Student: The target is a Nudix hydrolase domain-containing protein from Nostocaceae: MSTQPIIKKAIAYVTNKDELMVFTHTDFPDAGVQVPAGTVEESEEPSEAVLREVYEESGVKGVCIIELLGIYQYNMTPYRNEIQERYVYHLELTQSTPSTWRHWEIHSSTSKNPIAFDFYWVKLDSSNVALAGGQGYFLSKLVRKIKNSGSSTNA

The starting design is a 67-residue minibinder: MNYEEQLRLAKAIVLGSQRPDSFFPPSFIRRLGDLAARAEAGDPEGRRQFEALMDPWEPVFRRFFLD

Here is the predicted structure of the unmutated complex.
């Protein structure tokens, strides 16, 4: 009986206060709204991978990991025969960014064309942002965390 | 990505559009499926349009499905 290979992925929920860092593909907006993510390399911890992917895809180094929100499995069928074990981290911005910016990543496969990403911030006030590819699995957990931390203490 | 790989991926994307987390717009899925079917049936204009659709998307597809 054949089994699906399990591939480890890291996903970054980078926040600045109540906003989430997201991107679209500059030339292909129909690919949906995404967050930085990528494959965890063999000699790499998932926490190392998430920092690397944020930098490679967004150009941002000024982040720190707050916590691992969780791990979930994402079945890639019918696209390919694999299950992704997805590590989802909450990170906070530690250095300012522009409100929007473009960043290029060179794809290492058979394509030589760089991929352009348009980064921006979306408010986390209702968990209404729809992330492509199942990336939003822990968004409601993040929203609850941010809202609870921001509650008033006037009493 | 060669033509045979493009056809396999296009069919997978059309089939995967039934997933609740599919992110491609329905109009894109319909066009992709129509062009893939025409190309597979040997329509030269259908194949030309299919390749014109798939070629620019290859980096996006590789990021999501291949890497």
């Amino acid at each position: 009986m054949s089994t699906q290979p399990i591939i480890k992925k890291a996903i970054a929920y980078v926040t600045n206060k109540d906003e989430l860092m997201v991107f679209t593909h500059t030339d292909f907006p129909d690919a949906g709204v995404q967050v930085p993510a990528g494959t965890v390399e063999e000699s790499e911890e998932p926490s190392e991978a998430v920092l690397r992917e944020v930098y490679e895809e967004s150009g941002v180094k000024g982040v720190c990991i707050i916590e691992l929100l969780g791990i979930y499995q994402y079945n890639m069928t019918p696209y390919r025969n694999e299950i992704q074990e997805r590590y989802v981290y909450h990170l906070e911005l530690t250095q300012s960014t522009p409100s929007t910016w473009r960043h290029w990543e060179i794809h290492s496969s058979t394509s030589k064309n760089p991929i352009a990403f348009d980064f921006y911030w979306v408010k986390l006030d209702s968990s209404n942002v729809a992330l492509a590819g199942g990336q939003g699995y822990f968004l409601s957990k993040l929203v609850r965390k941010i809202k609870n931390s921001g509650s008033s203490t006037n009493a | 990505m060669n033509y045979e790989e493009q056809l396999r991926l296009a069919k997978a994307i059309v089939l995967g559009s039934q997933r609740p987390d599919s992110f491609f717009p329905p109009s894109f899925i319909r066009r992709l499926g129509d062009l893939a079917a025409r190309a597979e049936a040997g329509d030269p204009e259908g194949r030309r349009q299919f390749e014109a659709l798939m070629d620019p998307w290859e980096p996006v597809f590789r990021r999501f499905f291949l890497d």

Where do they meet?

Tutor: The binder's first helix and the following loop lie against target Y74 to Y79. Its third helix runs past target F28, H25 and F117, and its tail reaches target K9 and R80. Nothing here is measured; all structures and effects on binding are predictions.

Student: The start is our baseline. Up, down or flat: binding after D to G at position 67?

Tutor: Flat, as predicted. The binder's terminal residue gives up hydrogen bonds to target K9, T39, H107 and S109, which suggests they are dispensable. The baseline stays.

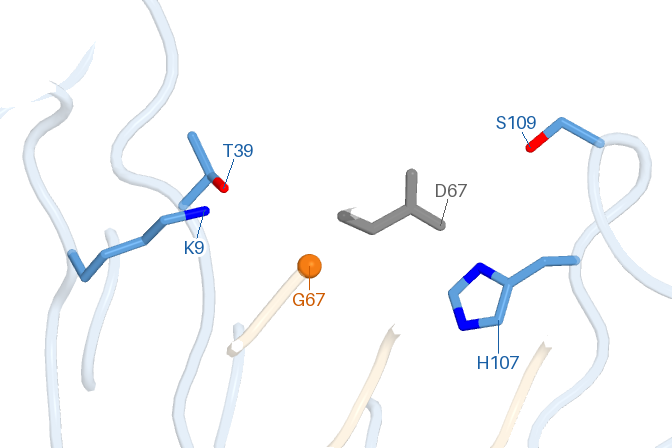
D to G at position 67 near target K9, T39, H107 and S109, with the old side chain gray, the new residue orange and the target's residues blue. Dashes in these pictures mark polar contacts in a single prediction; the text follows the consensus of the predictions, so the two can differ.

Student: Is L to E at position 66 a stronger binder, a weaker binder or no change?

Tutor: A weaker binder, by prediction. This leucine ends the third helix, its backbone bonding to target R80. The candidate cannot be placed reliably, so contacts don't explain the loss.

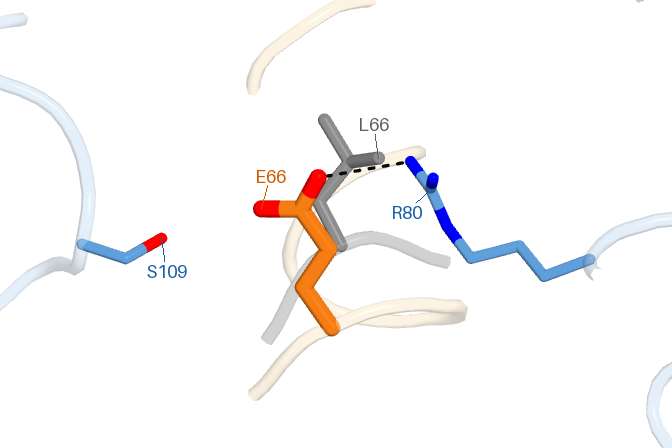
L to E at position 66, with target R80 and S109.

Student: Do W to Y at position 57, F to V at position 65 and D to H at position 67 push affinity up or down?

Tutor: Down, in the model. Binder W57 rests on target F28, D30 and A31, and binder F65 on target Y79. Smaller side chains may cover these patches poorly, but the new pose is uncertain and no substitution is isolated.

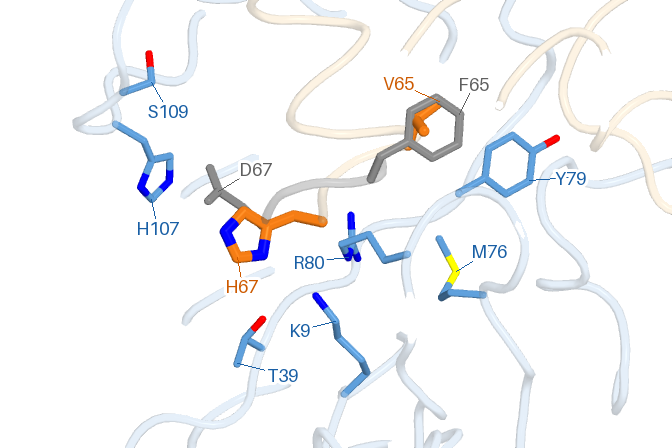
D to H at position 67 and F to V at position 65, with target K9, Y79, R80 and H107.

Student: Any binding penalty from S to P at position 22?

Tutor: None; it's a large predicted bonus, and this becomes the baseline. The loop serine has no steady target contact, and proline only grazes target Y79. However, neighbouring binder F23 gains packing against target Y74 and a backbone hydrogen bond to Y79. Proline restricts the backbone, so it may hold the loop in a shape that fits.

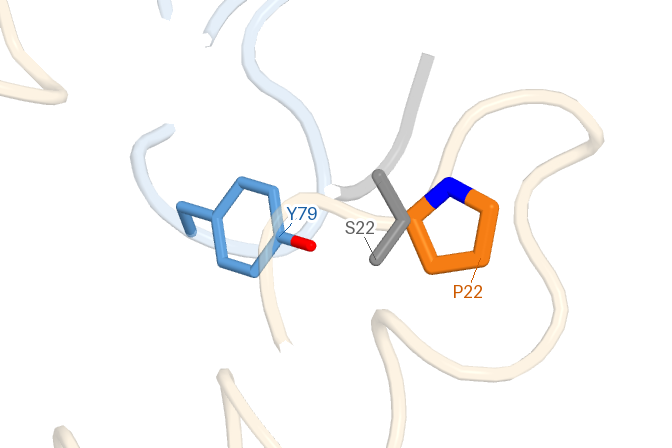
S to P at position 22, with target Y79.

Student: Would P to F at position 59, R to L at position 62 and L to Y at position 66 bind any differently from that baseline?

Tutor: Yes, far more weakly, the model predicts. In the new baseline, binder L66 nestles among target K9, I11, A37, R86 and Q135; tyrosine lies against R80 instead. As the pose shifts, position 59 trades target I115 for S111, and position 62 loses its faint contacts. The blame can't be divided.

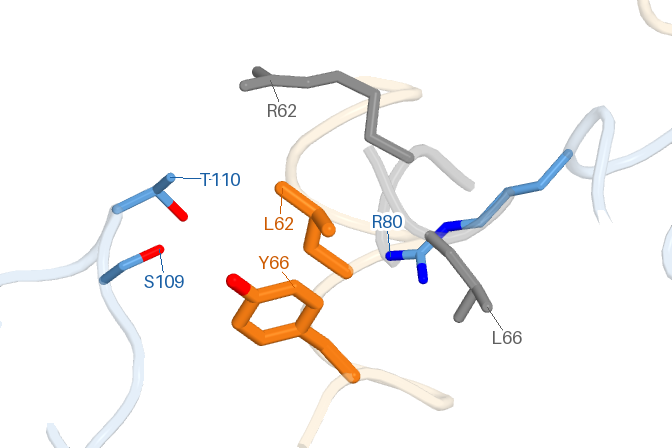
L to Y at position 66 and R to L at position 62, with target R80, S109 and T110, the old binder overlaid on the new pose.

Student: Up, down or flat after F to Y at position 23?

Tutor: Predicted binding is flat, so phenylalanine stays. Tyrosine keeps target Y79 and G133 but leaves Y74 and M76. The pose shifts, and new contacts, such as binder F24 against target A31, may compensate.

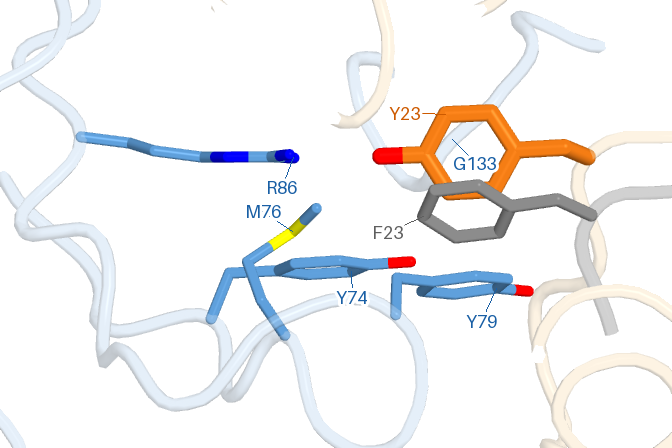
F to Y at position 23, with target Y74, M76, Y79 and G133.

Student: Sort A to M at position 12, L to F at position 15 and L to F at position 66: stronger, weaker or unchanged?

Tutor: Much weaker, as modelled. In the first helix, methionine gains packing on target P78 and Y79, while position 15 loosens from P78. Position 66 again leaves its pocket in a shifted pose, a plausible cause, though not isolated here.

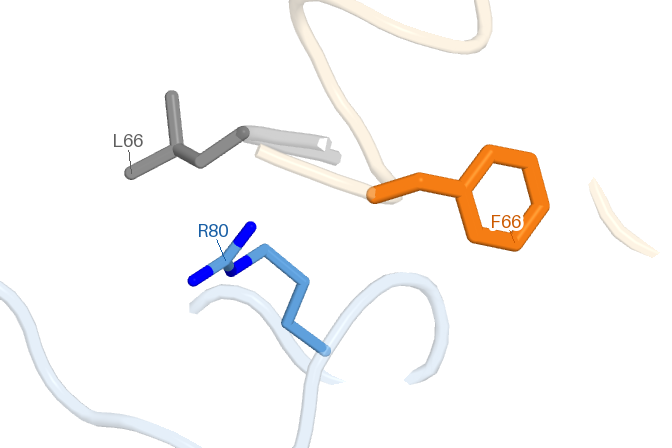
L to F at position 66, with target R80, the old binder overlaid on the new pose.

Student: Which way do F to I at position 23, R to M at position 62 and R to E at position 63 push affinity?

Tutor: Down, by prediction. Binder R63 forms a salt bridge with target E57, whereas glutamate puts negative charge beside target E57 and E105. Repulsion is a likely contributor, although isoleucine also loses target M76, and methionine picks up target H107.

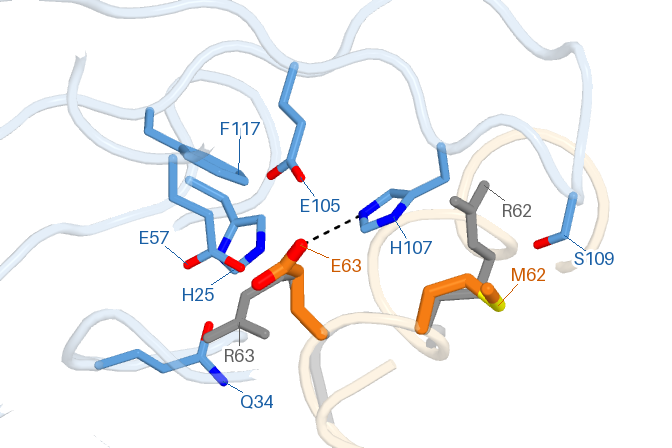
R to E at position 63 and R to M at position 62, with target E57, E105, H107 and F117.

Student: Any penalty from F to W at position 65?

Tutor: None predicted, and no bonus either. Both rings lie against target M76, Y79 and R80, with the same backbone hydrogen bonds. There seems to be room for the larger ring, but the baseline stays.

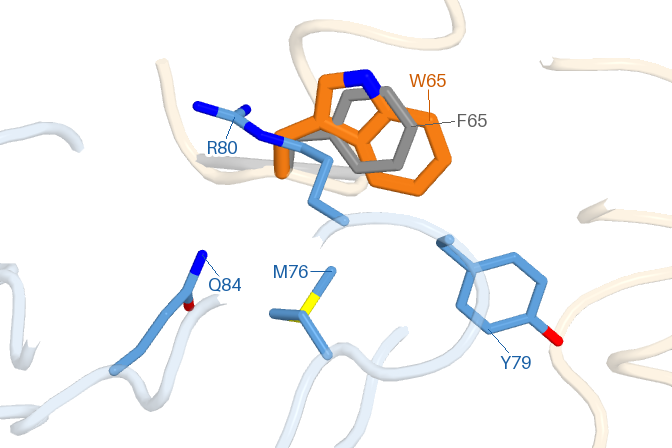
F to W at position 65, with target M76, Y79, R80 and Q84.

Student: Would P to D at position 25 bind any differently?

Tutor: Yes, more weakly, in the model. The loop proline just brushes target D30. Aspartate adds a backbone hydrogen bond there but brings like charges together, and binder F23 and F24 lose contacts with target Y79. Either cost might outweigh the new bond.

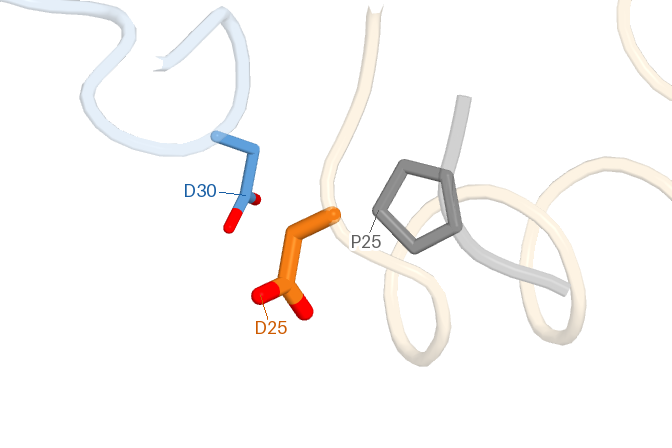
P to D at position 25, with target D30.

Student: Up, down or flat after R to M at position 63?

Tutor: Down, as computed. Methionine preserves the packing against target H25 and F117 but loses the E57 salt bridge and the hydrogen bonds to Q34 and the backbone of V35 and A37. This acidic site apparently wants arginine's charged tip as well as its length.

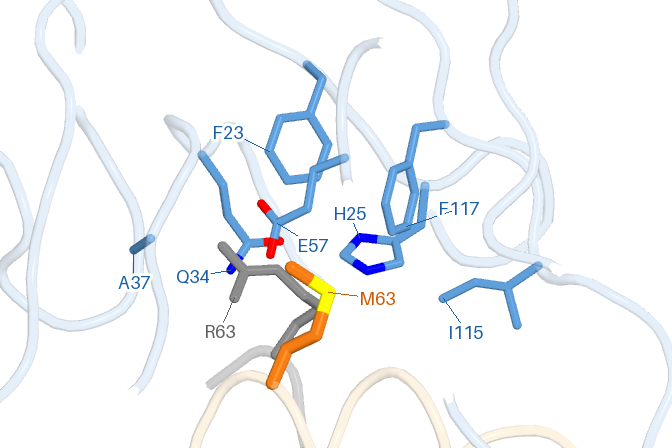
R to M at position 63, with target H25, Q34, E57 and F117.

Student: Stronger, weaker or unchanged with L to W at position 66?

Tutor: Far weaker, by prediction. Tryptophan sits against target R80, outside leucine's pocket, and the backbone bonds to target K9 and T39 disappear. Tyrosine and phenylalanine also miss the pocket, so it probably suits a compact aliphatic side chain.

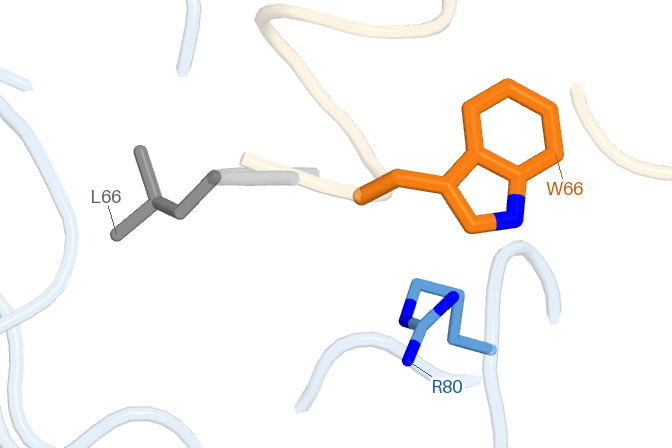
L to W at position 66, with target R80, the old binder overlaid on the new pose.

Student: Do R to L at position 19, W to I at position 57 and D to M at position 67 raise or lower affinity?

Tutor: They lower predicted affinity sharply. Binder R19 donates hydrogen bonds to the backbone of target N75 and T77, which leucine's side chain cannot do. Isoleucine still meets target F28, and methionine trades salt bridges with target K9 and R80 for backbone bonds and packing on H107. Any of these could contribute.

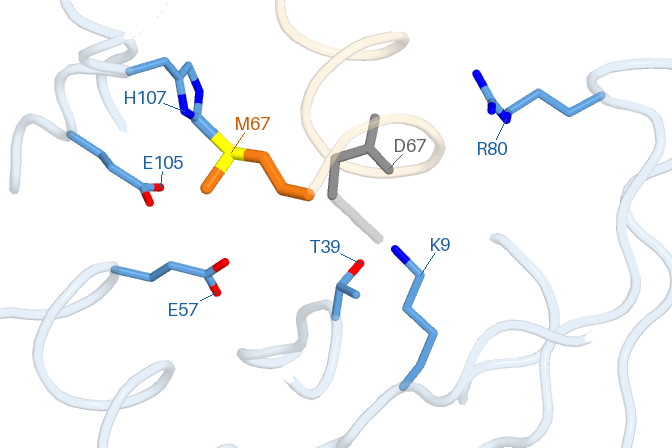
D to M at position 67, with target K9, T39, R80 and H107.

Student: Any penalty from R to L at position 19, R to E at position 63 and D to A at position 67?

Tutor: Yes, a large predicted penalty. The original side chains bond to the target's N75 and T77 backbone, E57, and K9 and R80, respectively. Removing all these anchors may be too much, but there is no dependable pose to inspect.

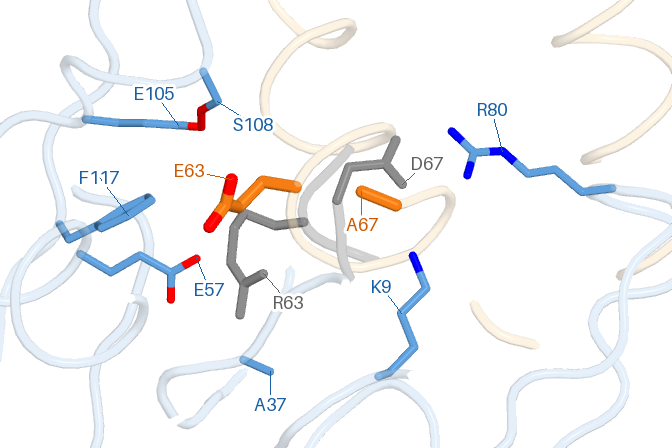
R to E at position 63 and D to A at position 67, with target K9, E57, R80 and E105, the candidate overlaid on the earlier pose.

Student: Would D to V at position 21 change binding?

Tutor: Yes, it is expected to be much weaker. This loop aspartate hydrogen-bonds to target Y74. Valine's side chain can't, and its branching may disturb the loop, though the candidate's placement is too uncertain to tell.

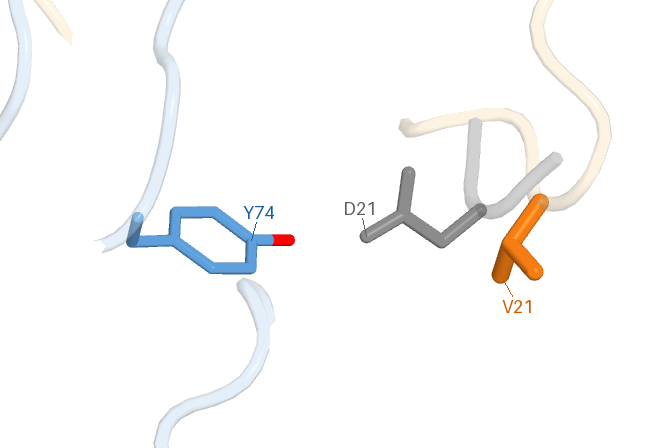
D to V at position 21, with target Y74, the candidate overlaid on the earlier pose.

Student: Up, down or flat after F to Y at position 23, P to D at position 25 and P to A at position 56?

Tutor: Up, by prediction, and this becomes the baseline. The pose shifts, with binder Y23 and D25 bonding backbone to backbone with target G32 and D30, despite the like charges at D30. Alanine largely withdraws from target F28, where proline packs. Alone, the tyrosine is neutral and the aspartate harmful, while the alanine is never tried singly, so the credit goes to the combination.

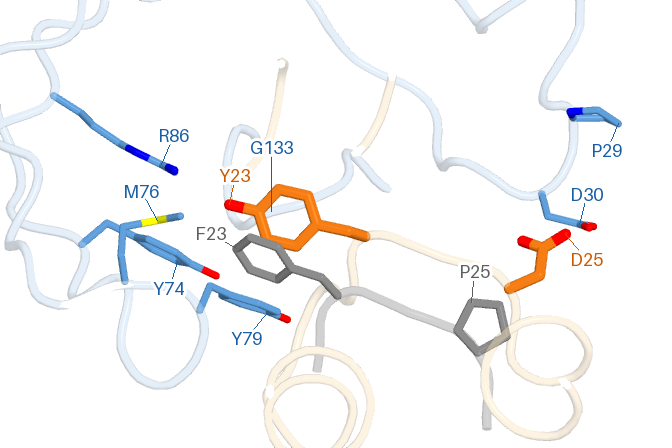
F to Y at position 23 and P to D at position 25, with target D30, Y74, Y79 and G133.

Student: Which design comes out best?

Tutor: That one, predicted to bind far better than the start. It carries S to P at position 22 plus those three substitutions: MNYEEQLRLAKAIVLGSQRPDPYFDPSFIRRLGDLAARAEAGDPEGRRQFEALMDAWEPVFRRFFLD

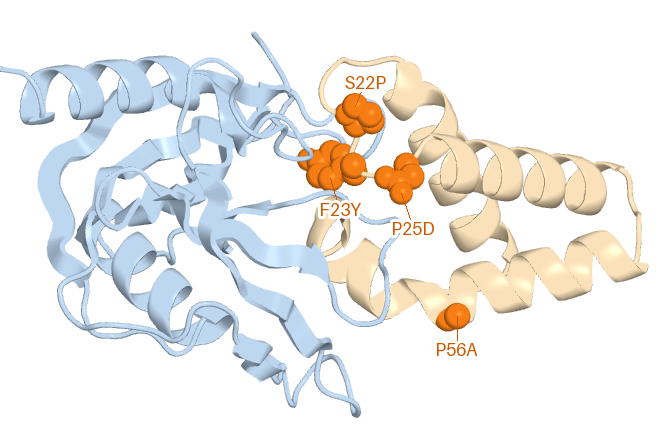
The whole final complex, with the target pale blue, the binder pale orange and side chains that differ from the start as orange spheres.

Student: What does this target want from a binder?

Tutor: In the binder's loop, the predictions favor proline at 22 and aspartate at 21, with arginine at 19 reaching the target backbone, although that arginine is never changed alone. Tyrosine at 23, aspartate at 25 and alanine at 56 are favored as a set.

In the third helix, they favor arginine at 63, facing target E57 and E105. The best design also keeps aromatic rings at 57, against target F28, and at 65, against target Y79, where phenylalanine or tryptophan serves. Leucine at 66 beats every candidate that replaces it, though its pocket contacts are not evident in the final pose. Position 67 seems more forgiving.

The predictions argue against aromatic or acidic residues at 66, losing the positive charge at 63, valine at 21, and aspartate at 25 on its own.